Interviewer: The target is the uncharacterized Escherichia coli protein YjbR: MTISELLQYCMAKPGAEQSVHNDWKATQIKVEDVLFAMVKEVENRPAVSLKTSPELAELLRQQHSDVRPSRHLNKAHWSTVYLDGSLPDSQIYYLVDASYQQAVNLLPEEKRKLLVQL

The starting minibinder is: SAEERRKIVKSLLSSILPLVYEILMYQAQEEYEKAQKKRAELKYEAEKLDYKSEESFKKLVEKLREHLEEVKKAAEKAEKEFEKEEKKKKKKQ

Predicted starting complex, target first:
């Protein structure tokens, strides 16, 4: 999938907002200021960093060489996925959904309820 | 005024956020999540605040300044621990 397709999917999540960080040359996707995706080129390839459980991250790395520990974020909890690699689009979307939910889980309950209504 | 108070609260919330991301950059995930969860609670409180109430405003500002100091210390600690681990890796390489 393309960066544009990934960004469209992320931005469809309730309350998603994006910003560009010049220092990292990355697009950050956040919900209520909580990061759930970071989109950039890594080694001239389109990539996304997503929060994963350590167990899922290890499993994915064993199955796909295009899933790597994040270089810029905590590598036990964040994984970098190449968008042009072997991972199916449906699995990338699943990982986005999981990352988004973990970000939402940091919000107060009343805020979480408001996001569901969106 | 209520508008000036709202701007002060927004400014404090904005000042905390870069430090929360620094904790994440120095790979202190548990401290990042704690700091971000607390900031999200204060952000929601700020959205519900009666800015005409001086007492409520001062109480929230005190909480925000306290959290700012906590996050500053956490970011400094995370940086020191990250740099120790990087030196340790260089010695083994």
């Amino acid at each position: 999938m393309t960066i544009s397709e990934l960004l469209q999917y992320c931005m469809a999540k309730p309350g998603a907002e994006q910003s560009v960080h010049n220092d990292w040359k990355a697009t950050q996707i956040k919900v209520e200021d909580v990061l759930f995706a970071m989109v950039k080129e890594v080694e001239n390839r389109p990539a996304v960093s997503l929060k994963t459980s350590p167990e899922l991250a290890e499993l994915l790395r064993q199955q796909h060489s295009d899933v790597r520990p994040s270089r810029h974020l905590n590598k036990a909890h964040w994984s970098t996925v190449y968008l042009d690699g072997s991972l199916p689009d449906s699995q990338i979307y699943y990982l986005v959904d999981a990352s988004y939910q973990q970000a939402v889980n940091l919000l107060p309950e009343e805020k979480r309820k408001l996001l569901v209504q969106l | 005024s209520a508008e000036e108070r709202r701007k002060i609260v927004k400014s404090l919330l904005s000042s905390i956020l870069p430090l929360v991301y620094e904790i994440l950059m120095y790979q202190a995930q548990e401290e990042y999540e704690k700091a971000q969860k607390k900031r999200a609670e204060l952000k929601y409180e700020a959205e519900k605040l009666d800015y005409k109430s001086e007492e409520s405003f001062k109480k929230l500002v005190e909480k925000l300044r306290e959290h700012l100091e906590e996050v500053k210390k956490a970011a400094e600690k995370a940086e020191k621990e990250f740099e120790k681990e990087e030196k340790k890796k260089k010695k083994k390489q």

Designer: Every structure and binding outcome here comes from computation rather than experiment.

Interviewer: Is the binder swap Q27I predicted to strengthen or weaken binding?

Designer: To weaken it greatly. The binder's loop residue Q27 rests against target N74 and hydrogen-bonds to it through its own backbone. With isoleucine, no reliable bound arrangement emerges, perhaps because branching so near the backbone distorts the loop.

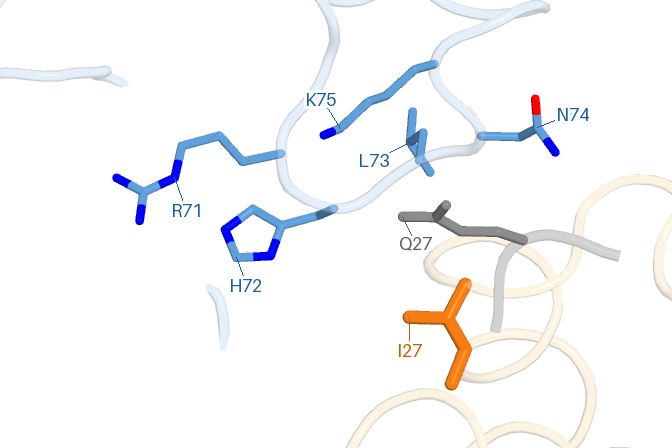
Q27I near target H72, L73 and N74, with the old side chain gray, the new one orange and target residues blue. These views use one predicted model apiece and draw its polar contacts as dashes; the description keeps to bonds found in a majority of the models.

Interviewer: Do R39N and Y44M compromise binding relative to the current lead, still the starting design?

Designer: Yes, predicted binding falls. Binder M44 keeps tyrosine's contacts with target E110 and K111 and adds P108, but neutral N39 loses the salt bridge to target D33. That loss is a plausible cause, though neither swap is isolated.

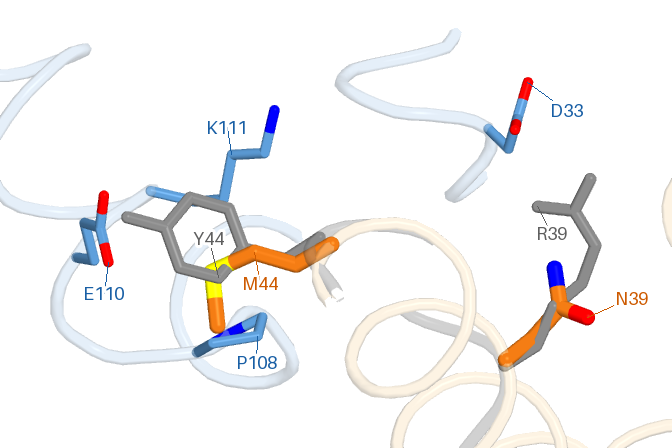
R39N and Y44M with target D33, P108, E110 and K111.

Interviewer: Do L24Y and Q36F hurt binding?

Designer: Yes, severely, in the prediction. Binder L24 sits against target L73, while Q36 touches target V34 and L106 and hydrogen-bonds to the D33 backbone. The variant has no dependable placement, so crowding by the rings is only a guess.

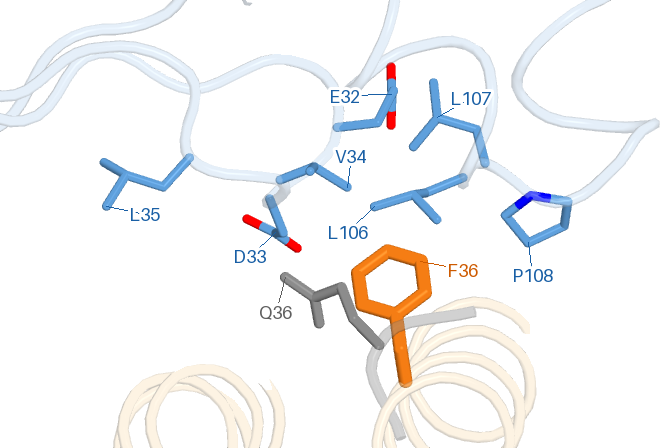
Q36F with target D33, V34 and L106.

Interviewer: Is Q29I likely to make the binder stickier?

Designer: No, predicted binding is about unchanged. Q29, in the binder's second helix, touches target N74 and H77 and hydrogen-bonds to W78. Isoleucine trades these for contact with target A76, which may compensate.

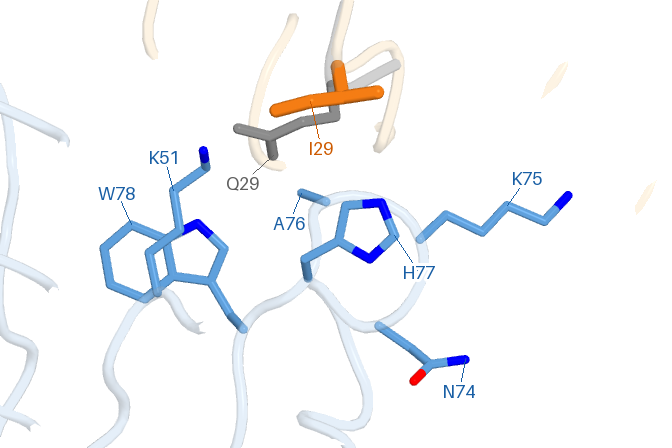
Q29I with target N74, A76, H77 and W78.

Interviewer: My colleague thinks Q29D binds more poorly than the current lead. Is that true?

Designer: No, it is predicted to bind more strongly, and becomes the current lead. Aspartate still touches target N74 and H77, but hydrogen-bonds to H77 instead of W78. Its negative charge may also suit nearby target K51.

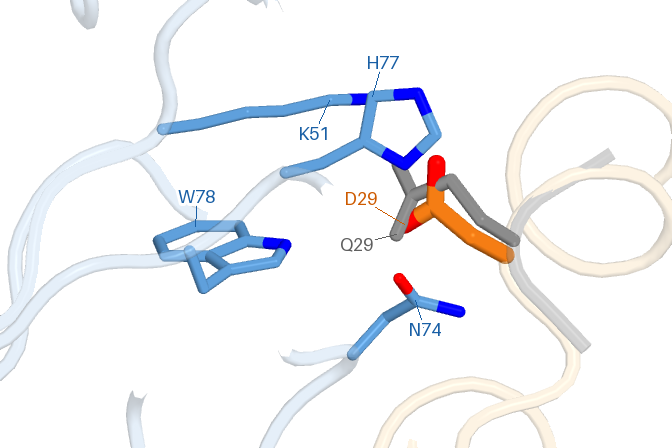
Q29D with target K51, N74, H77 and W78.

Interviewer: What is the expected outcome of S15A with Q27G?

Designer: Probably unchanged binding, so neither is kept. Binder position 15 has no lasting target contact either way. Glycine gives up packing against target L73 and N74 but keeps the backbone hydrogen bond to N74, which may suffice here.

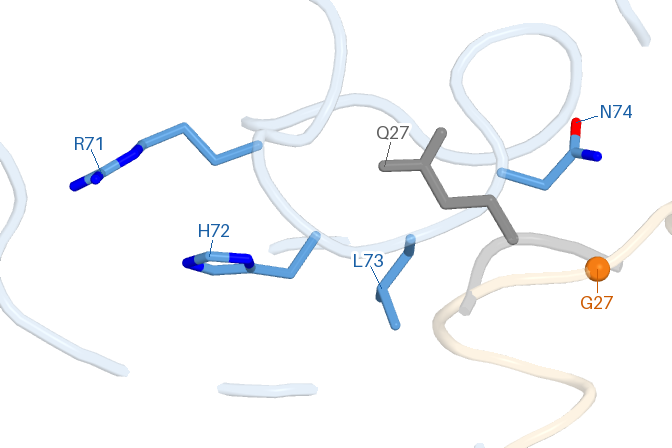
Q27G with target L73 and N74.

Interviewer: Is D29E predicted to strengthen or weaken binding?

Designer: Neither; predicted binding stays similar, and D29 remains. The longer glutamate forms a salt bridge with target K51 and hydrogen-bonds to W78 instead of H77. Contacts lost elsewhere, with target L106 and P108, may offset the bridge.

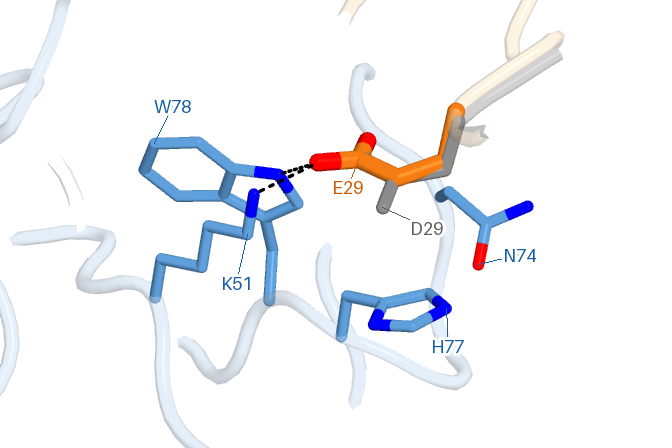
D29E with target K51, H77 and W78.

Interviewer: Do L24Y and E33D compromise binding?

Designer: Yes, the predicted loss is large. Binder L24 nestles against target L73 and W78, and binder E33 pairs with target K51. The variant finds no convincing fit. Both rounds containing L24Y fare this way, which casts suspicion on tyrosine without isolating it.

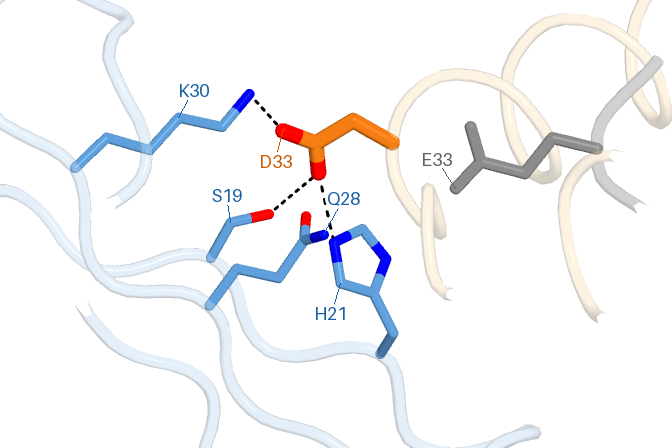
E33D, with the old binder laid onto the new pose, near target S19, H21, Q28 and K30.

Interviewer: Does Q27N hurt binding?

Designer: No, computed binding is essentially unchanged, and Q27 stays. Asparagine touches target H72, L73 and K75 and hydrogen-bonds to N74 and the K75 backbone, apparently an even trade.

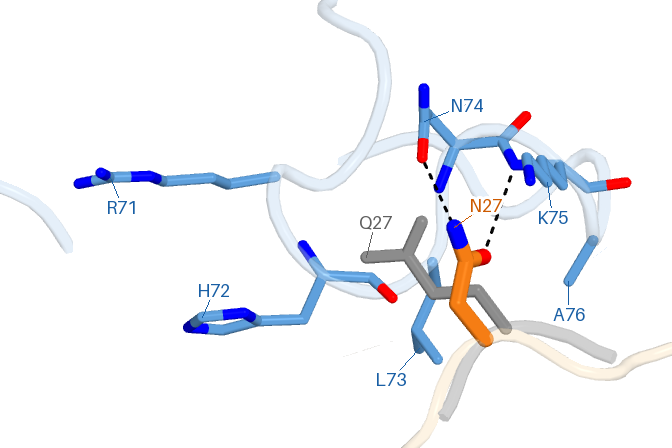
Q27N with target H72, L73, N74 and K75.

Interviewer: Are D29E and E79K together likely to make the binder stickier?

Designer: Yes, it is predicted to be stickier, and both enter the current lead. Binder E29 again bridges to target K51 and hydrogen-bonds to W78. Since D29E alone changes little, E79K appears to matter. It sits in the third helix without lasting target contact, so the contacts don't explain its contribution.

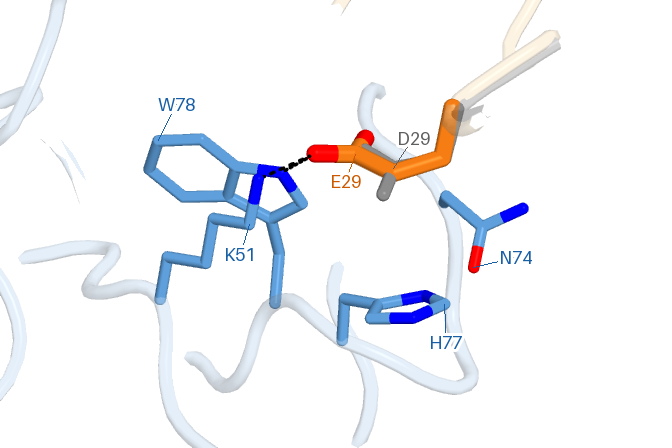
D29E with target K51, N74, H77 and W78.

Interviewer: My colleague expects poorer binding from E62K with K89E. Do you agree?

Designer: No, modelled binding is slightly stronger, and both swaps carry forward. Neither third-helix position steadily touches the target before or after, leaving this small gain unexplained.

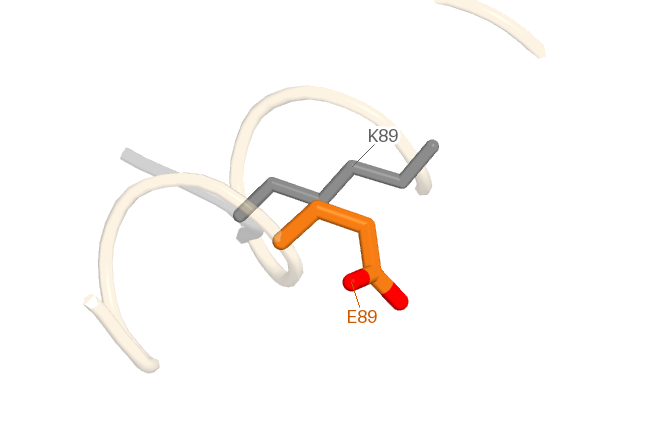
K89E, with no target residue close enough to draw.

Interviewer: What outcome is expected from M25D with A40T?

Designer: Probably diminished binding. M25, in the binder's first helix, lies against target W24 and L73; aspartate loses L73 while hydrogen-bonding to target H21. Binder T40 keeps contact with target L107 and adds a hydrogen bond to the L106 backbone. Placing a charge against a greasy patch may cost more than these bonds repay.

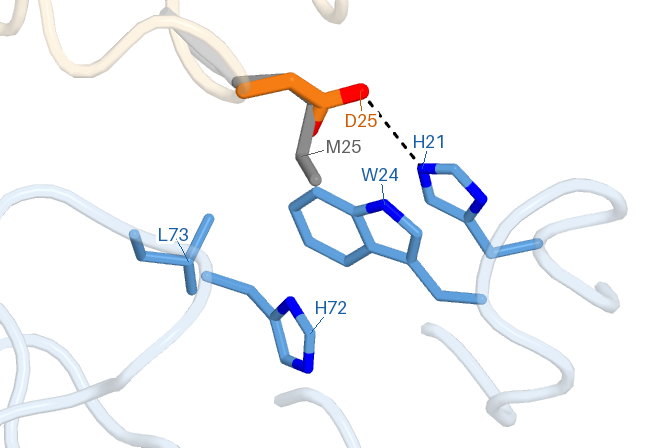
M25D with target H21, W24 and L73.

Interviewer: Are M25E and E29M predicted to strengthen or weaken binding?

Designer: To weaken it. Binder E25 hydrogen-bonds to target W24 but leaves L73. Binder M29 loses the hydrogen bond to target W78, and target K51 loses its salt bridges to both binder positions 29 and 33. Either swap could be responsible.

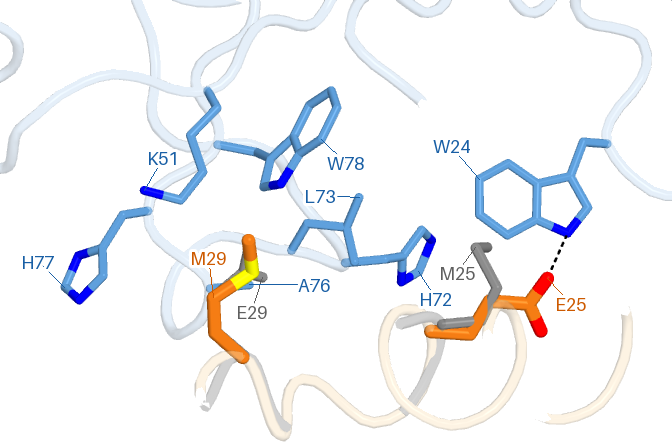
M25E and E29M with target W24, K51, L73 and W78.

Interviewer: Do Y21E and K37L compromise binding relative to the current lead?

Designer: Yes, according to the prediction. Binder Y21 lies along target K30 and hydrogen-bonds to the D33 backbone. Glutamate substitutes a salt bridge to K30, while binder L37 firms up a glancing contact with target L106. These gains may not make up for the tyrosine.

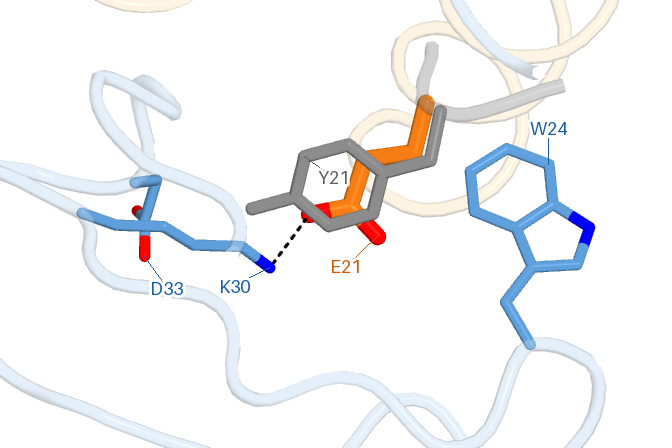
Y21E with target W24, K30 and D33.

Interviewer: Does Q27G alone hurt binding?

Designer: Yes, predicted binding drops. The backbone hydrogen bond survives, but packing against target H72, L73 and N74 goes, and binder E29 loses its N74 contact and W78 hydrogen bond. Glycine is tolerated earlier, alongside binder A15 and D29, so its effect seems to depend on the surrounding sequence.

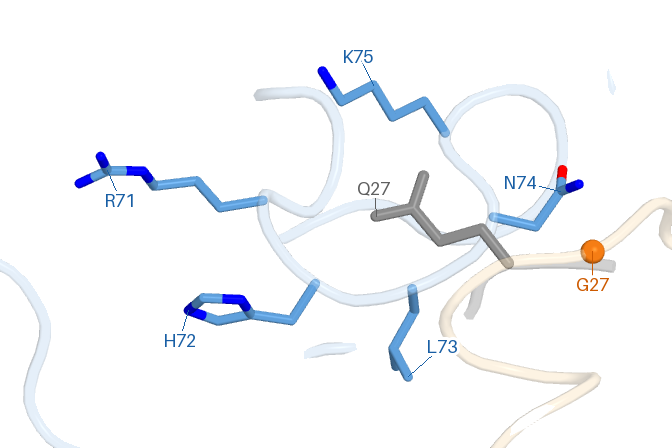
Q27G with target H72, L73 and N74.

Interviewer: Are E33W and K37W likely to make the binder stickier?

Designer: No, it is predicted to be far less sticky. Binder E33 pairs with target K51 and touches L106, which binder K37 only grazes. No trustworthy complex emerges with the tryptophans; lost charge pairing or excess bulk could explain that.

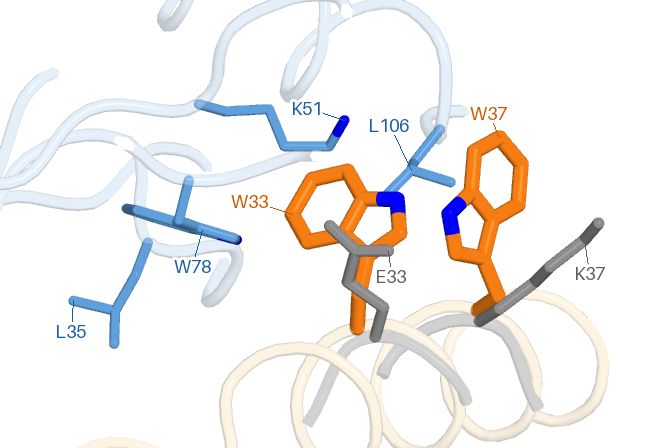
E33W and K37W, with the old binder laid onto the new pose, near target L35, K51, W78 and L106.

Interviewer: My colleague suspects Q36I binds more poorly. What is your view?

Designer: The prediction agrees. Isoleucine still touches target V34, but its hydrocarbon side chain cannot replace glutamine's hydrogen bond to the target D33 backbone, which probably contributes to the decline.

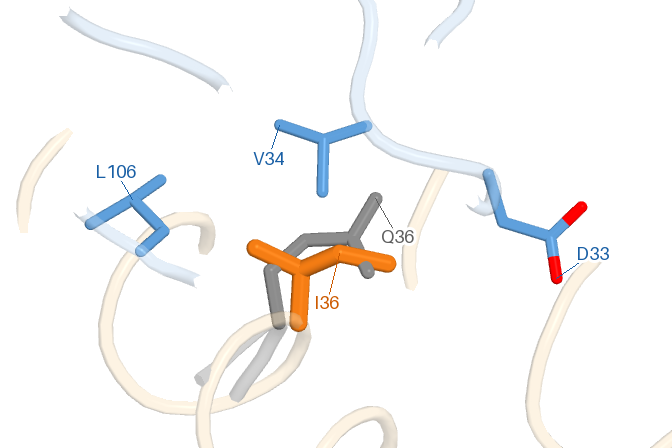
Q36I with target D33, V34 and L106.

Interviewer: What is the expected outcome of L17H with R39N?

Designer: Probably weaker binding. Both swaps loosen contact with target D33: histidine only brushes it where leucine packs closely, and asparagine drops the salt bridge. Binder Y21 also shifts from target K30 and D33 to Q28. The two swaps' effects cannot be separated.

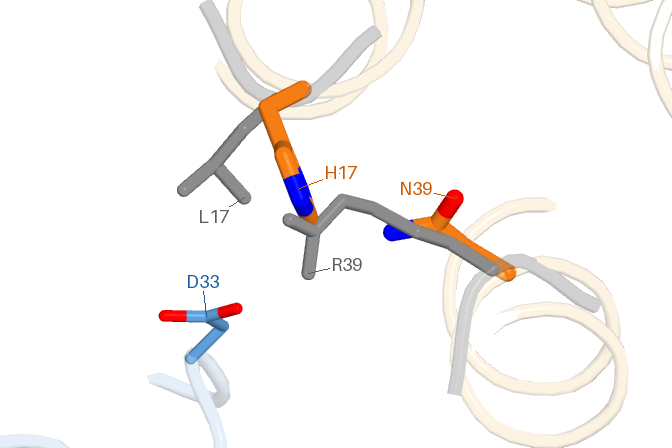
L17H and R39N with target D33.

Interviewer: Which design is best overall?

Designer: The one carrying Q29E, E62K, E79K and K89E, with a confidently modelled interface and far better predicted binding than the start: SAEERRKIVKSLLSSILPLVYEILMYQAEEEYEKAQKKRAELKYEAEKLDYKSEESFKKLVKKLREHLEEVKKAAEKAKKEFEKEEKKEKKKQ

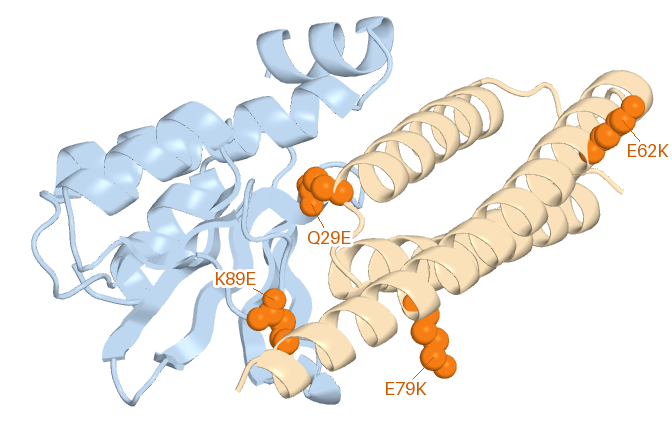
The final complex, with the target pale blue, the binder pale orange and side chains that differ from the start as orange spheres.

Interviewer: What does this target want from a binder?

Designer: The predictions favor acidic side chains at binder positions 29 and 33, near target K51, with aspartate and glutamate comparable at 29. Further along that helix, they favor Q36 for its hydrogen bond and positive R39, both facing target D33. Binder K43 pairs with target E32, and binder A40 and Y44 cover target L107, E110 and K111, though no round isolates their value.

On the first helix, they favor keeping hydrophobic L17, L24 and M25, the latter two against the target patch of W24, L35, L73 and W78, plus aromatic Y21 beside target K30. Binder loop position 27 suits glutamine or asparagine near target N74; glycine is unreliable there.

They disfavor isoleucine at binder positions 27 and 36. With less certainty, because those swaps come paired, they also disfavor bulky rings at 24, 33, 36 and 37, acids at 21 and 25, and asparagine at 39.